# A minibinder against DndE

The target is the DNA sulfur modification protein DndE from Pseudomonadota.

Target sequence: MTIDNVRVSKQGRDQLSRLKARTGIGQWNILCRWALCISLAEEGNPRAVAGGERPIEMTWRTFGGEYADVYLAMITERCAHDGLELSPSVLSEQLHAHIHRGIGYLAGDPSIKSIDHLIQKALAVSHGDRAPT

Starting binder sequence: MSLEELLGMIVMTFEDFDELGEDFKERGKLLKKHDDVNNPEVMAKAIKILSKFFGKDDFSELSEDEINELFGNLMLAFAKIGLVKEAVEEKKNN

The predicted pose of the binder on its target:
Amino acid sequence: MTIDNVRVSKQGRDQLSRLKARTGIGQWNILCRWALCISLAEEGNPRAVAGGERPIEMTWRTFGGEYADVYLAMITERCAHDGLELSPSVLSEQLHAHIHRGIGYLAGDPSIKSIDHLIQKALAVSHGDRAPT
Amino acid sequence: MSLEELLGMIVMTFEDFDELGEDFKERGKLLKKHDDVNNPEVMAKAIKILSKFFGKDDFSELSEDEINELFGNLMLAFAKIGLVKEAVEEKKNN
């Protein structure tokens, strides 16, 4: 079971460009990994991505890098948890929906003004709701 | 909070992170081979990783769905830590 490519809509590309300016992260694959992780932390199911142009396209290996098999496992597990079919087409559709939702969340979050704010957001999910034991 | 303080709160060294990463990659290859999160080999590997991480050897009270959810959350935490570590390295080099 594989995903061949990651494609980003025109709106998503514009949002990523603003995130690049705010965070200093210049690589689309890295920003898309952040977006995927942010969306996978949300319980609700993402909406399908509207049809149209895809000005950003990268191979799955470029997207996932060293941990490509882990990212594939992450989306597969989320689809299983959501009760969805684990077919290549469903995995790809869900991956893209999550990435675009995550891009929207990050771009729309006024608190993310630098790479430091992005780091803090990631770590707060790990510790924000729990007392130390 | 400083970046060093945040990384200290995660309680994970580079050596521990790389070892966990190799475990996740191995499980990912098994999942890709079998196309089933509940395949016995895939589940056995997931439980072994959970046991190693939590220092606990008995997950029999959890259903397959509960094990998969816990494991999925661990994978997500791992991916986030990896992105943070990369971002820290990038700041040091720029």
């Amino acid at each position: 079971m594989t995903i061949d490519n990651v494609r980003v809509s025109k709106q998503g590309r514009d949002q990523l460009s603003r995130l690049k300016a705010r965070t200093g992260i210049g690589q689309w694959n890295i920003l898309c990994r952040w977006a995927l992780c942010i969306s996978l932390a949300e319980e609700g199911n993402p909406r399908a991505v509207a049809g149209g142009e895809r000005p950003i396209e990268m191979t799955w290996r470029t997207f996932g890098g060293e941990y490509a098999d882990v990212y594939l496992a992450m989306i597969t597990e989320r689809c299983a948890h959501d009760g969805l079919e684990l077919s290549p087409s469903v995995l790809s559709e869900q991956l893209h929906a999550h990435i675009h939702r995550g891009i929207g969340y990050l771009a729309g979050d006024p608190s993310i003004k630098s790479i430091d704010h992005l780091i803090q957001k990631a770590l707060a999910v790990s510790h924000g709701d729990r007392a130390p034991t | 909070m400083s970046l060093e303080e945040l990384l200290g709160m995660i309680v994970m060294t580079f050596e521990d992170f790389d070892e966990l990463g190799e475990d996740f990659k191995e499980r990912g290859k098994l999942l890709k081979k079998h196309d089933d999160v509940n395949n016995p080999e895939v589940m056995a590997k997931a439980i072994k990783i959970l046991s190693k991480f939590f220092g606990k050897d008995d997950f029999s009270e959890l259903s397959e769905d509960e094990i998969n959810e816990l494991f999925g959350n661990l994978m997500l935490a791992f991916a986030k830590i990896g992105l943070v570590k990369e971002a820290v390295e990038e700041k040091k080099n720029n």

All structures and binding outcomes here are computational predictions, and none was measured.

## The Ile115 edge and the surface around Cys37

The first design carried Lys91→Arg, near the end of the binder's helix 4, where lysine packed on target Ile115 and formed a salt bridge with Asp116. It ranked about level with the starting binder, which remained the reference. Arginine kept both interactions, as suits another long, positive side chain.

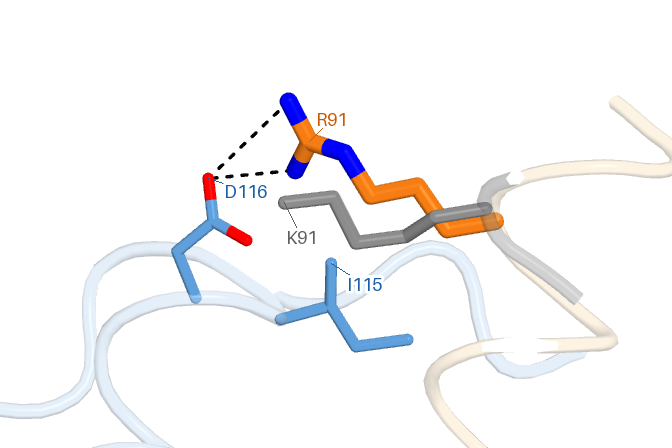
Lys91→Arg beside target Ile115 and Asp116, with the old side chain in gray, the new one in orange and target residues in blue. Each close-up shows one of several predicted models, with close polar atoms joined by dashes; a bond that most other predictions lack is treated as absent in the text.

Leu6→Val shortened a helix 1 residue that lay against target Leu123. Predicted affinity was essentially unchanged, and leucine was retained. Valine made no steady contact with the target, suggesting that this interaction contributed little.

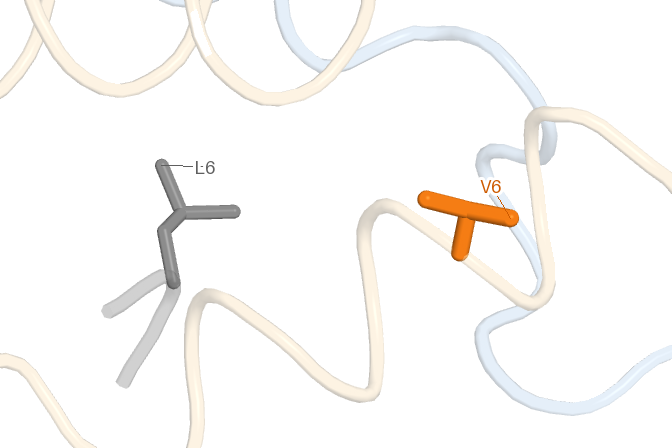
Leu6→Val, with the old binder laid onto the new pose and no target residue close enough to draw.

Lys80→Phe replaced a helix 4 lysine that packed on target Cys37. The design ranked better and became the reference. The ring kept Cys37 and also reached target Ile38, Ala41, Ala122 and Val125, while binder Ala79 gained contact with target Tyr71. An aromatic group probably covered this nonpolar patch more fully than a flexible, charged chain.

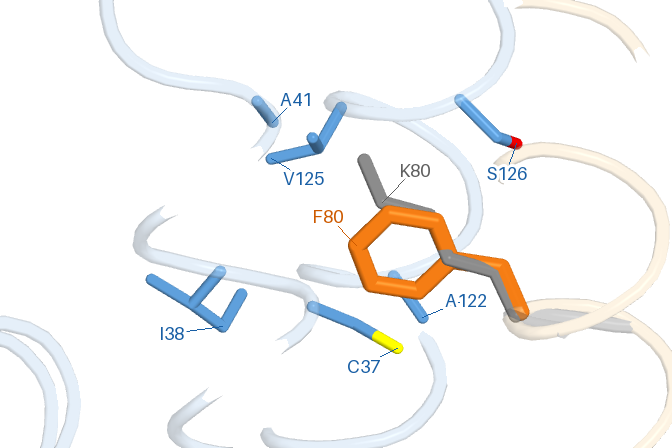
Lys80→Phe among target Cys37, Ile38, Ala41, Ala122, Val125 and Ser126.

The next design combined Lys29→Pro + Phe54→Tyr + Lys91→Arg. Lys29 in helix 2 grazed target Asp69, Phe54 in helix 3 had no steady target contact, and Lys91 met Ile115 and Asp116 as before. Computed binding went down, and the set was dropped. Arg91 kept the salt bridge, while neither Pro29 nor Tyr54 engaged the target. Since Arg91 had been neutral alone, suspicion fell on the other two, particularly proline, which can disrupt a helix.

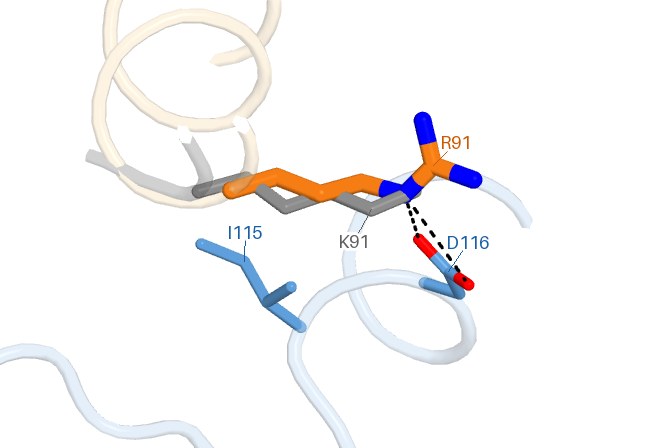
Lys91→Arg, from the combined design, beside target Ile115 and Asp116.

Leu76→Ile altered a helix 4 residue resting on target Cys37, Leu40 and Ala41. The ranking hardly moved, so leucine stayed. Isoleucine held only Leu40, though binder Leu3 picked up target Ala41. A hydrophobic side chain of the same size apparently sufficed despite its different branching.

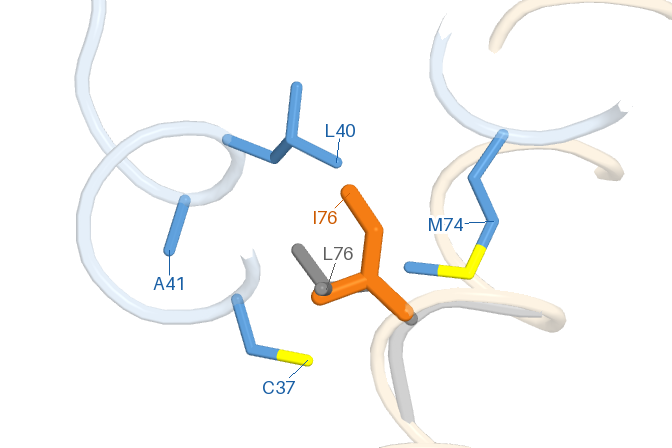
Leu76→Ile near target Cys37, Leu40, Ala41 and Met74.

## The binder's loop and the middle of helix 4

Asp35→Asn removed the charge from a binder loop residue that touched target Met1. Predicted affinity stayed about the same, and the reference stood. Asparagine formed a hydrogen bond to the backbone of target Leu86, and binder Lys32 took up contact with Met1. This exchange seemed to bring no net benefit.

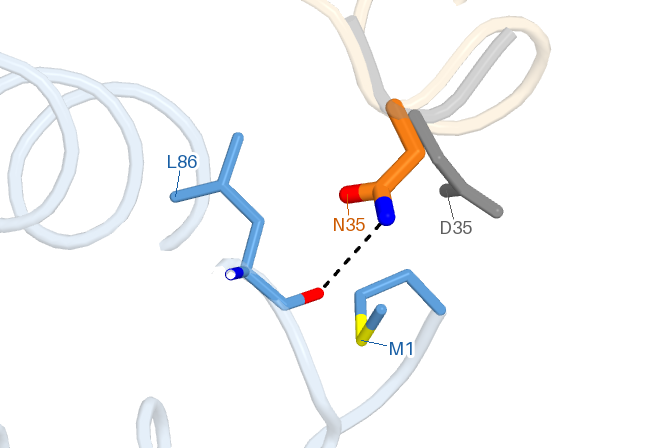
Asp35→Asn near target Met1 and Leu86.

Leu83→Ala trimmed a helix 4 side chain that sat against target Arg33, Trp34 and Cys37. Predicted affinity decreased sharply, and the mutation was discarded. Alanine retained only Trp34, through packing and a backbone hydrogen bond. Farther along the helix, Ala87 lost target Ile119, and Lys91 lost both Ile115 and its salt bridge to Asp116. Leucine's bulk probably helped seat this whole end of the helix.

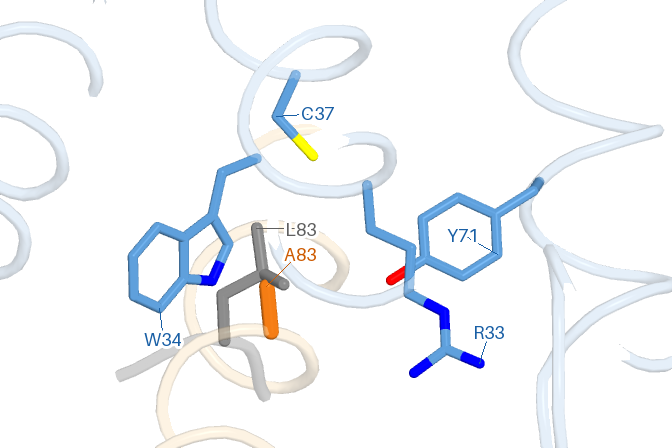
Leu83→Ala beside target Arg33, Trp34, Cys37 and Tyr71.

Leu76→Ala made the same truncation at the leucine facing target Cys37, Leu40 and Ala41. This design ranked far worse and was set aside. Alanine left that patch and only brushed target Met74, while binder Ala79 lost target Tyr71. Given that isoleucine had been tolerated, the likely cause was the loss of hydrophobic volume.

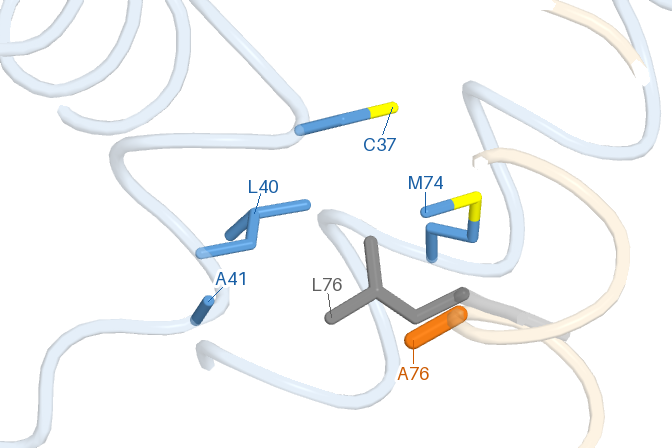
Leu76→Ala near target Cys37, Leu40, Ala41 and Met74.

## The face around target Met74

Asp35→Asn + Met75→Asn + Ala79→Leu joined the loop mutation to two in helix 4. Asp35 touched target Met1, Met75 lay across Ala73, Met74 and Glu77, and Ala79 met Tyr71 and Met74. Computed binding held roughly steady, and the reference was kept. Asn35 again bonded to the target's Leu86 backbone, Asn75 retained only Met74, and Leu79 added Cys37 and Val70. Gains at position 79 may have offset losses at 75, or neither may have mattered much.

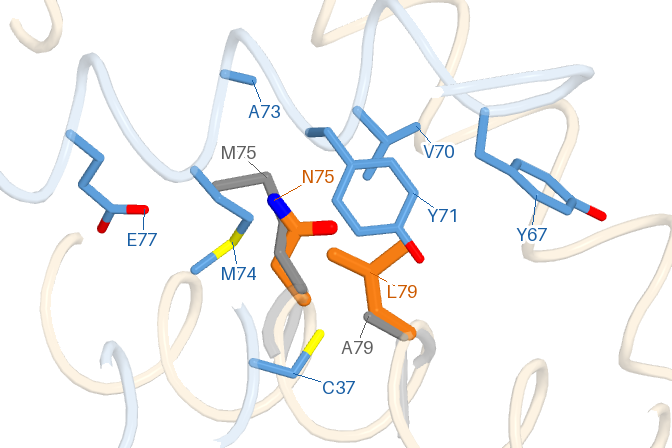
Ala79→Leu and Met75→Asn near target Cys37, Val70, Tyr71, Ala73, Met74 and Glu77.

Asp18→Tyr + Gly72→Arg + Met75→Phe introduced larger side chains in helices 2 and 4. Asp18 had only skimmed target Tyr67, and Gly72 had skimmed Glu77 and Arg130, while Met75 packed on Ala73, Met74 and Glu77. Predicted affinity was much lower, so none was adopted. Tyr18 grazed target Glu66, and Phe75 traded Glu77 for Val70. Arg72 packed on target Glu77 and hydrogen-bonded to His81, but came close to the like charge of Arg78. Binder Lys25 also lost its salt bridge with target Glu66. Repulsion or crowding could have been responsible, though no mutation was isolated.

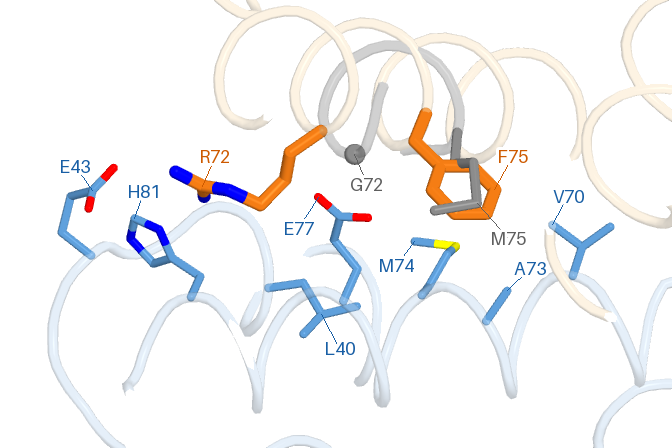
Met75→Phe and Gly72→Arg near target Val70, Ala73, Met74, Glu77 and His81.

## Helix 4 and its flanking positions

Glu90→Gln neutralized a helix 4 residue that packed on target Ile115. The design ranked about the same and was not taken forward. Glutamine made only glancing contact with target Gly24, Ile25 and Ile115, so neither the charge nor the packing appeared important.

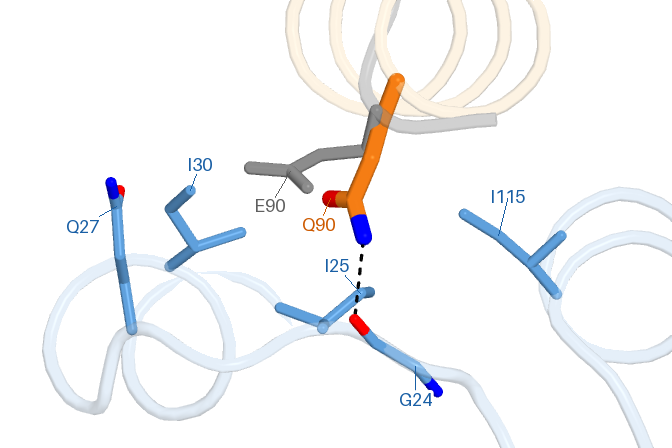
Glu90→Gln near target Gly24, Ile25, Gln27, Ile30 and Ile115.

Leu76→Trp put a large ring in place of the leucine on target Cys37, Leu40 and Ala41. It was predicted to weaken binding, and leucine remained. Tryptophan kept Leu40 and Ala41 and hydrogen-bonded to the Cys37 backbone, but binder Lys91 lost its packing on target Ile115. Together with the isoleucine and alanine results, this suggested a site best filled by a medium-sized aliphatic group.

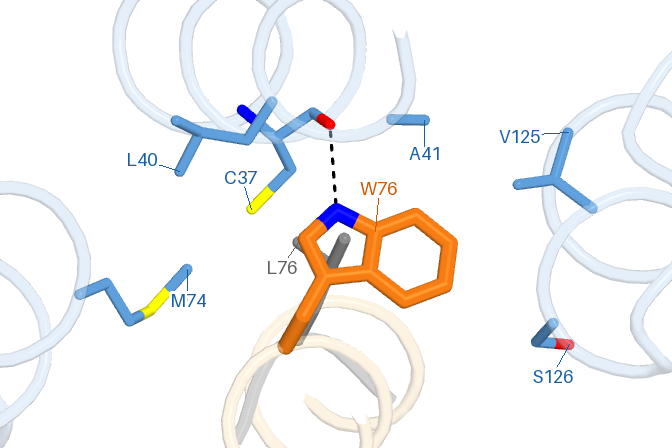
Leu76→Trp near target Cys37, Leu40, Ala41, Met74, Val125 and Ser126.

In Phe24→Trp + Phe54→His + Leu83→Tyr, the original Phe24 in helix 2 touched target Val70, Phe54 lacked steady target contact, and Leu83 lay on Arg33, Trp34 and Cys37. The design ranked far worse and was abandoned. Its placement on the target was too uncertain for contacts to be assigned. Tyrosine may have overfilled the sensitive site at 83, but either of the other mutations could have disturbed the binder's fold.

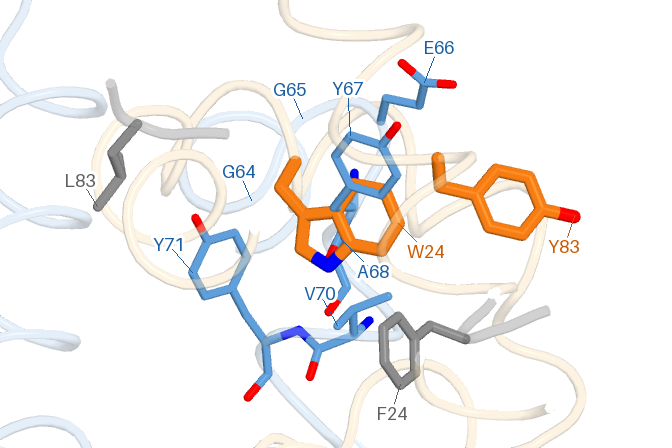
Leu83→Tyr and Phe24→Trp, with the variant laid onto the earlier design's pose, near target Glu66, Tyr67, Val70 and Tyr71.

Glu86→Gln changed a helix 4 residue that packed on target Ile30 and formed a salt bridge with Arg33. Predicted affinity showed little change, and glutamate was retained. Glutamine kept Ile30 without the salt bridge, implying that the charge pair was dispensable.

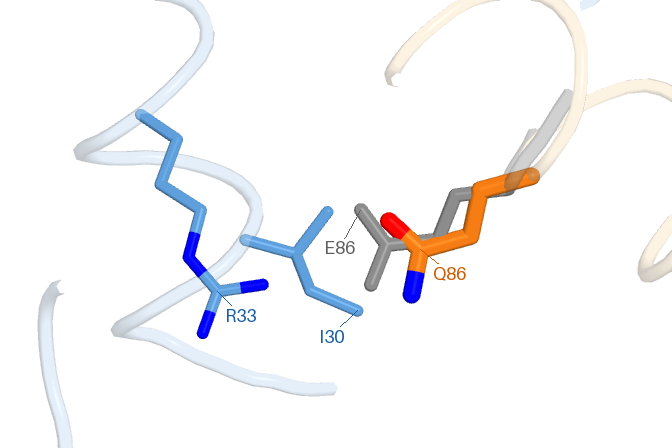
Glu86→Gln beside target Ile30 and Arg33.

Arg27→His + Asp35→Asn + Met75→Asn spanned helix 2, the loop and helix 4. Arg27 grazed target Ala73, Asp35 touched Met1, and Met75 covered Ala73, Met74 and Glu77. Computed binding went up, and all three joined Phe80 in the new reference. His27 lightly touched target Ala73 and Glu77, Asn35 kept Met1 while bonding to the Leu86 backbone, and Asn75 held only Met74. Elsewhere, binder Val11 gained target His127 and Lys29 packed on target Asp69, while binder Phe24 lost Val70. The two asparagines had been neutral alongside Leu79, so the gain may have depended on adding His27 or keeping Ala79. The contacts did not settle which.

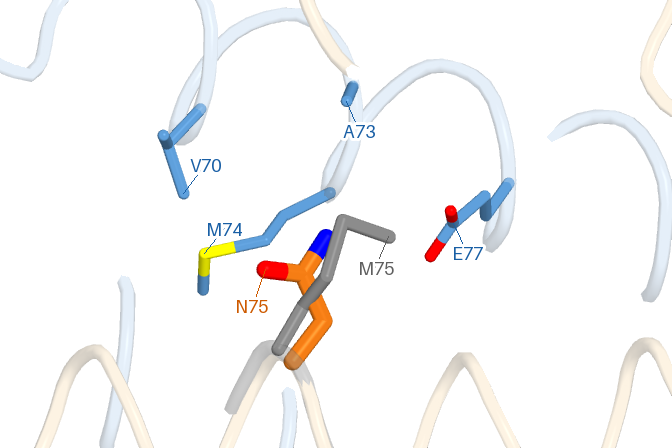
Met75→Asn, from the combined design, near target Val70, Ala73, Met74 and Glu77.

## The surface from target Ile30 to Ser126

Phe80→Leu + Ile81→Leu + Leu83→Met rearranged hydrophobic residues in helix 4. Phe80 now covered target Cys37, Ile38, Ala122, Val125 and Ser126, Ile81 brushed Leu123 and Ser126, and Leu83 met Arg33, Trp34 and Cys37. Predicted affinity decreased, and the reference was unchanged. Leu80 reached only Cys37, Leu81 grazed Leu123, and Met83 kept leucine's partners. Binder Val11, Phe17 and Lys29 also lost target contacts. The smaller footprint at 80 was the most visible local change, but altered shape at 81 or 83 could equally have caused the decline.

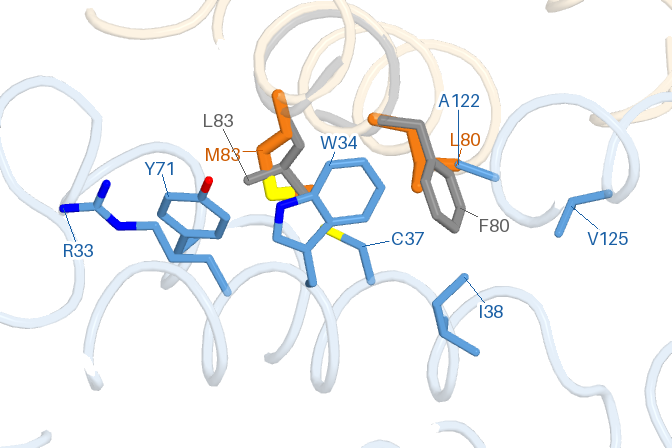
Phe80→Leu and Leu83→Met near target Arg33, Trp34, Cys37, Ile38, Ala122 and Val125.

Glu86→Asp kept the charge but shortened the side chain that met target Ile30 and Arg33. The design ranked worse and was not kept. Aspartate had no steady target contact, and binder Val11 and Phe17 lost target His127 and Tyr67, respectively. Because glutamine had been tolerated in the earlier reference, reach probably mattered more than charge. Aspartate's weaker preference for helices may also have contributed.

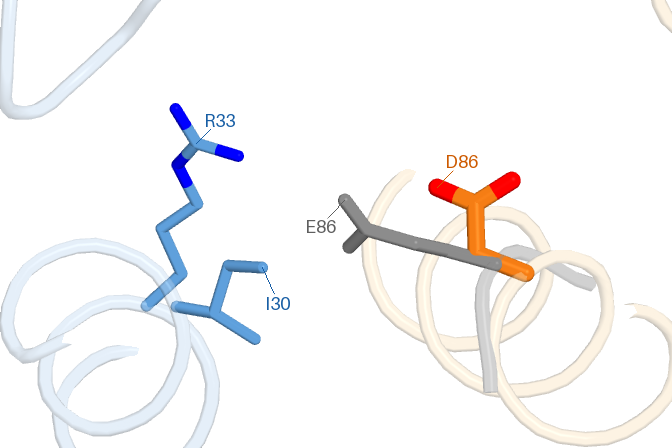
Glu86→Asp near target Ile30 and Arg33.

Phe80→Lys restored the starting residue in place of the ring on target Cys37, Ile38, Ala122, Val125 and Ser126. Predicted affinity was about the same, and phenylalanine stayed. Lysine touched only Cys37, and binder Val11, Ala79 and Leu83 each lost some packing, so the contacts did not explain the tie. The ring's earlier advantage evidently was small or depended on the rest of the sequence, which also argued against blaming Leu80 alone for the decline in its design.

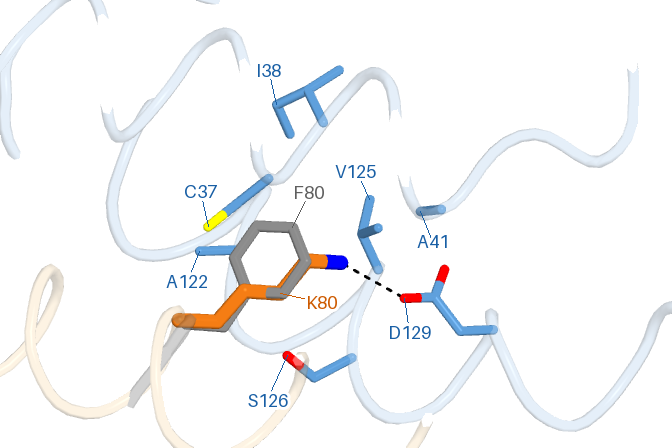
Phe80→Lys near target Cys37, Ile38, Ala41, Ala122, Val125 and Ser126.

## What DndE asks of a binder

The best design carried Arg27→His + Asp35→Asn + Met75→Asn + Lys80→Phe. It ranked far better than the starting binder, and its interface was predicted with confidence.

Final binder sequence: MSLEELLGMIVMTFEDFDELGEDFKEHGKLLKKHNDVNNPEVMAKAIKILSKFFGKDDFSELSEDEINELFGNLNLAFAFIGLVKEAVEEKKNN

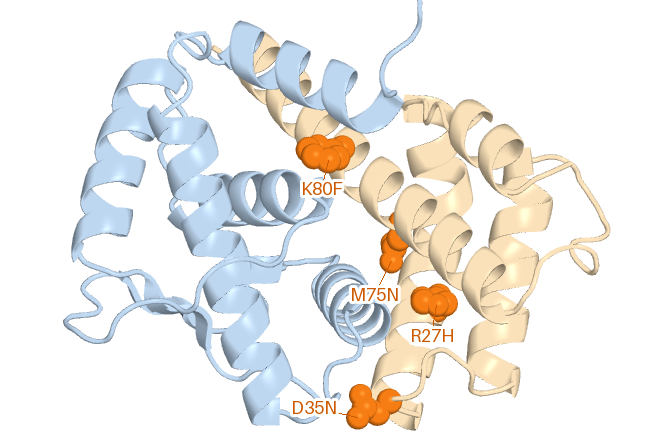
The final complex, with the target in pale blue, the binder in pale orange and side chains that differ from the start as orange spheres.

The predictions favored an interface carried by the binder's helix 4. Position 76 needed a medium-sized aliphatic residue, leucine or isoleucine, toward target Leu40, and position 83 was best served by leucine against target Arg33, Trp34 and Cys37. Position 86 favored glutamate or glutamine, both long enough to reach target Ile30. Phenylalanine at 80 covered the patch from target Cys37 to Val125, although its predicted benefit appeared in only one background. His27, Asn35 and Asn75 were favored as a set, and either lysine or arginine at 91 paired with target Asp116.

The predictions argued most strongly against alanine at 76 or 83, and also against tryptophan at 76 and aspartate at 86. Proline in helix 2, arginine near target Arg78 and tyrosine at 83 warranted caution, though each appeared only alongside other mutations. Overall, the models favored side chains of the right size and reach over added bulk or an extra hydrogen bond.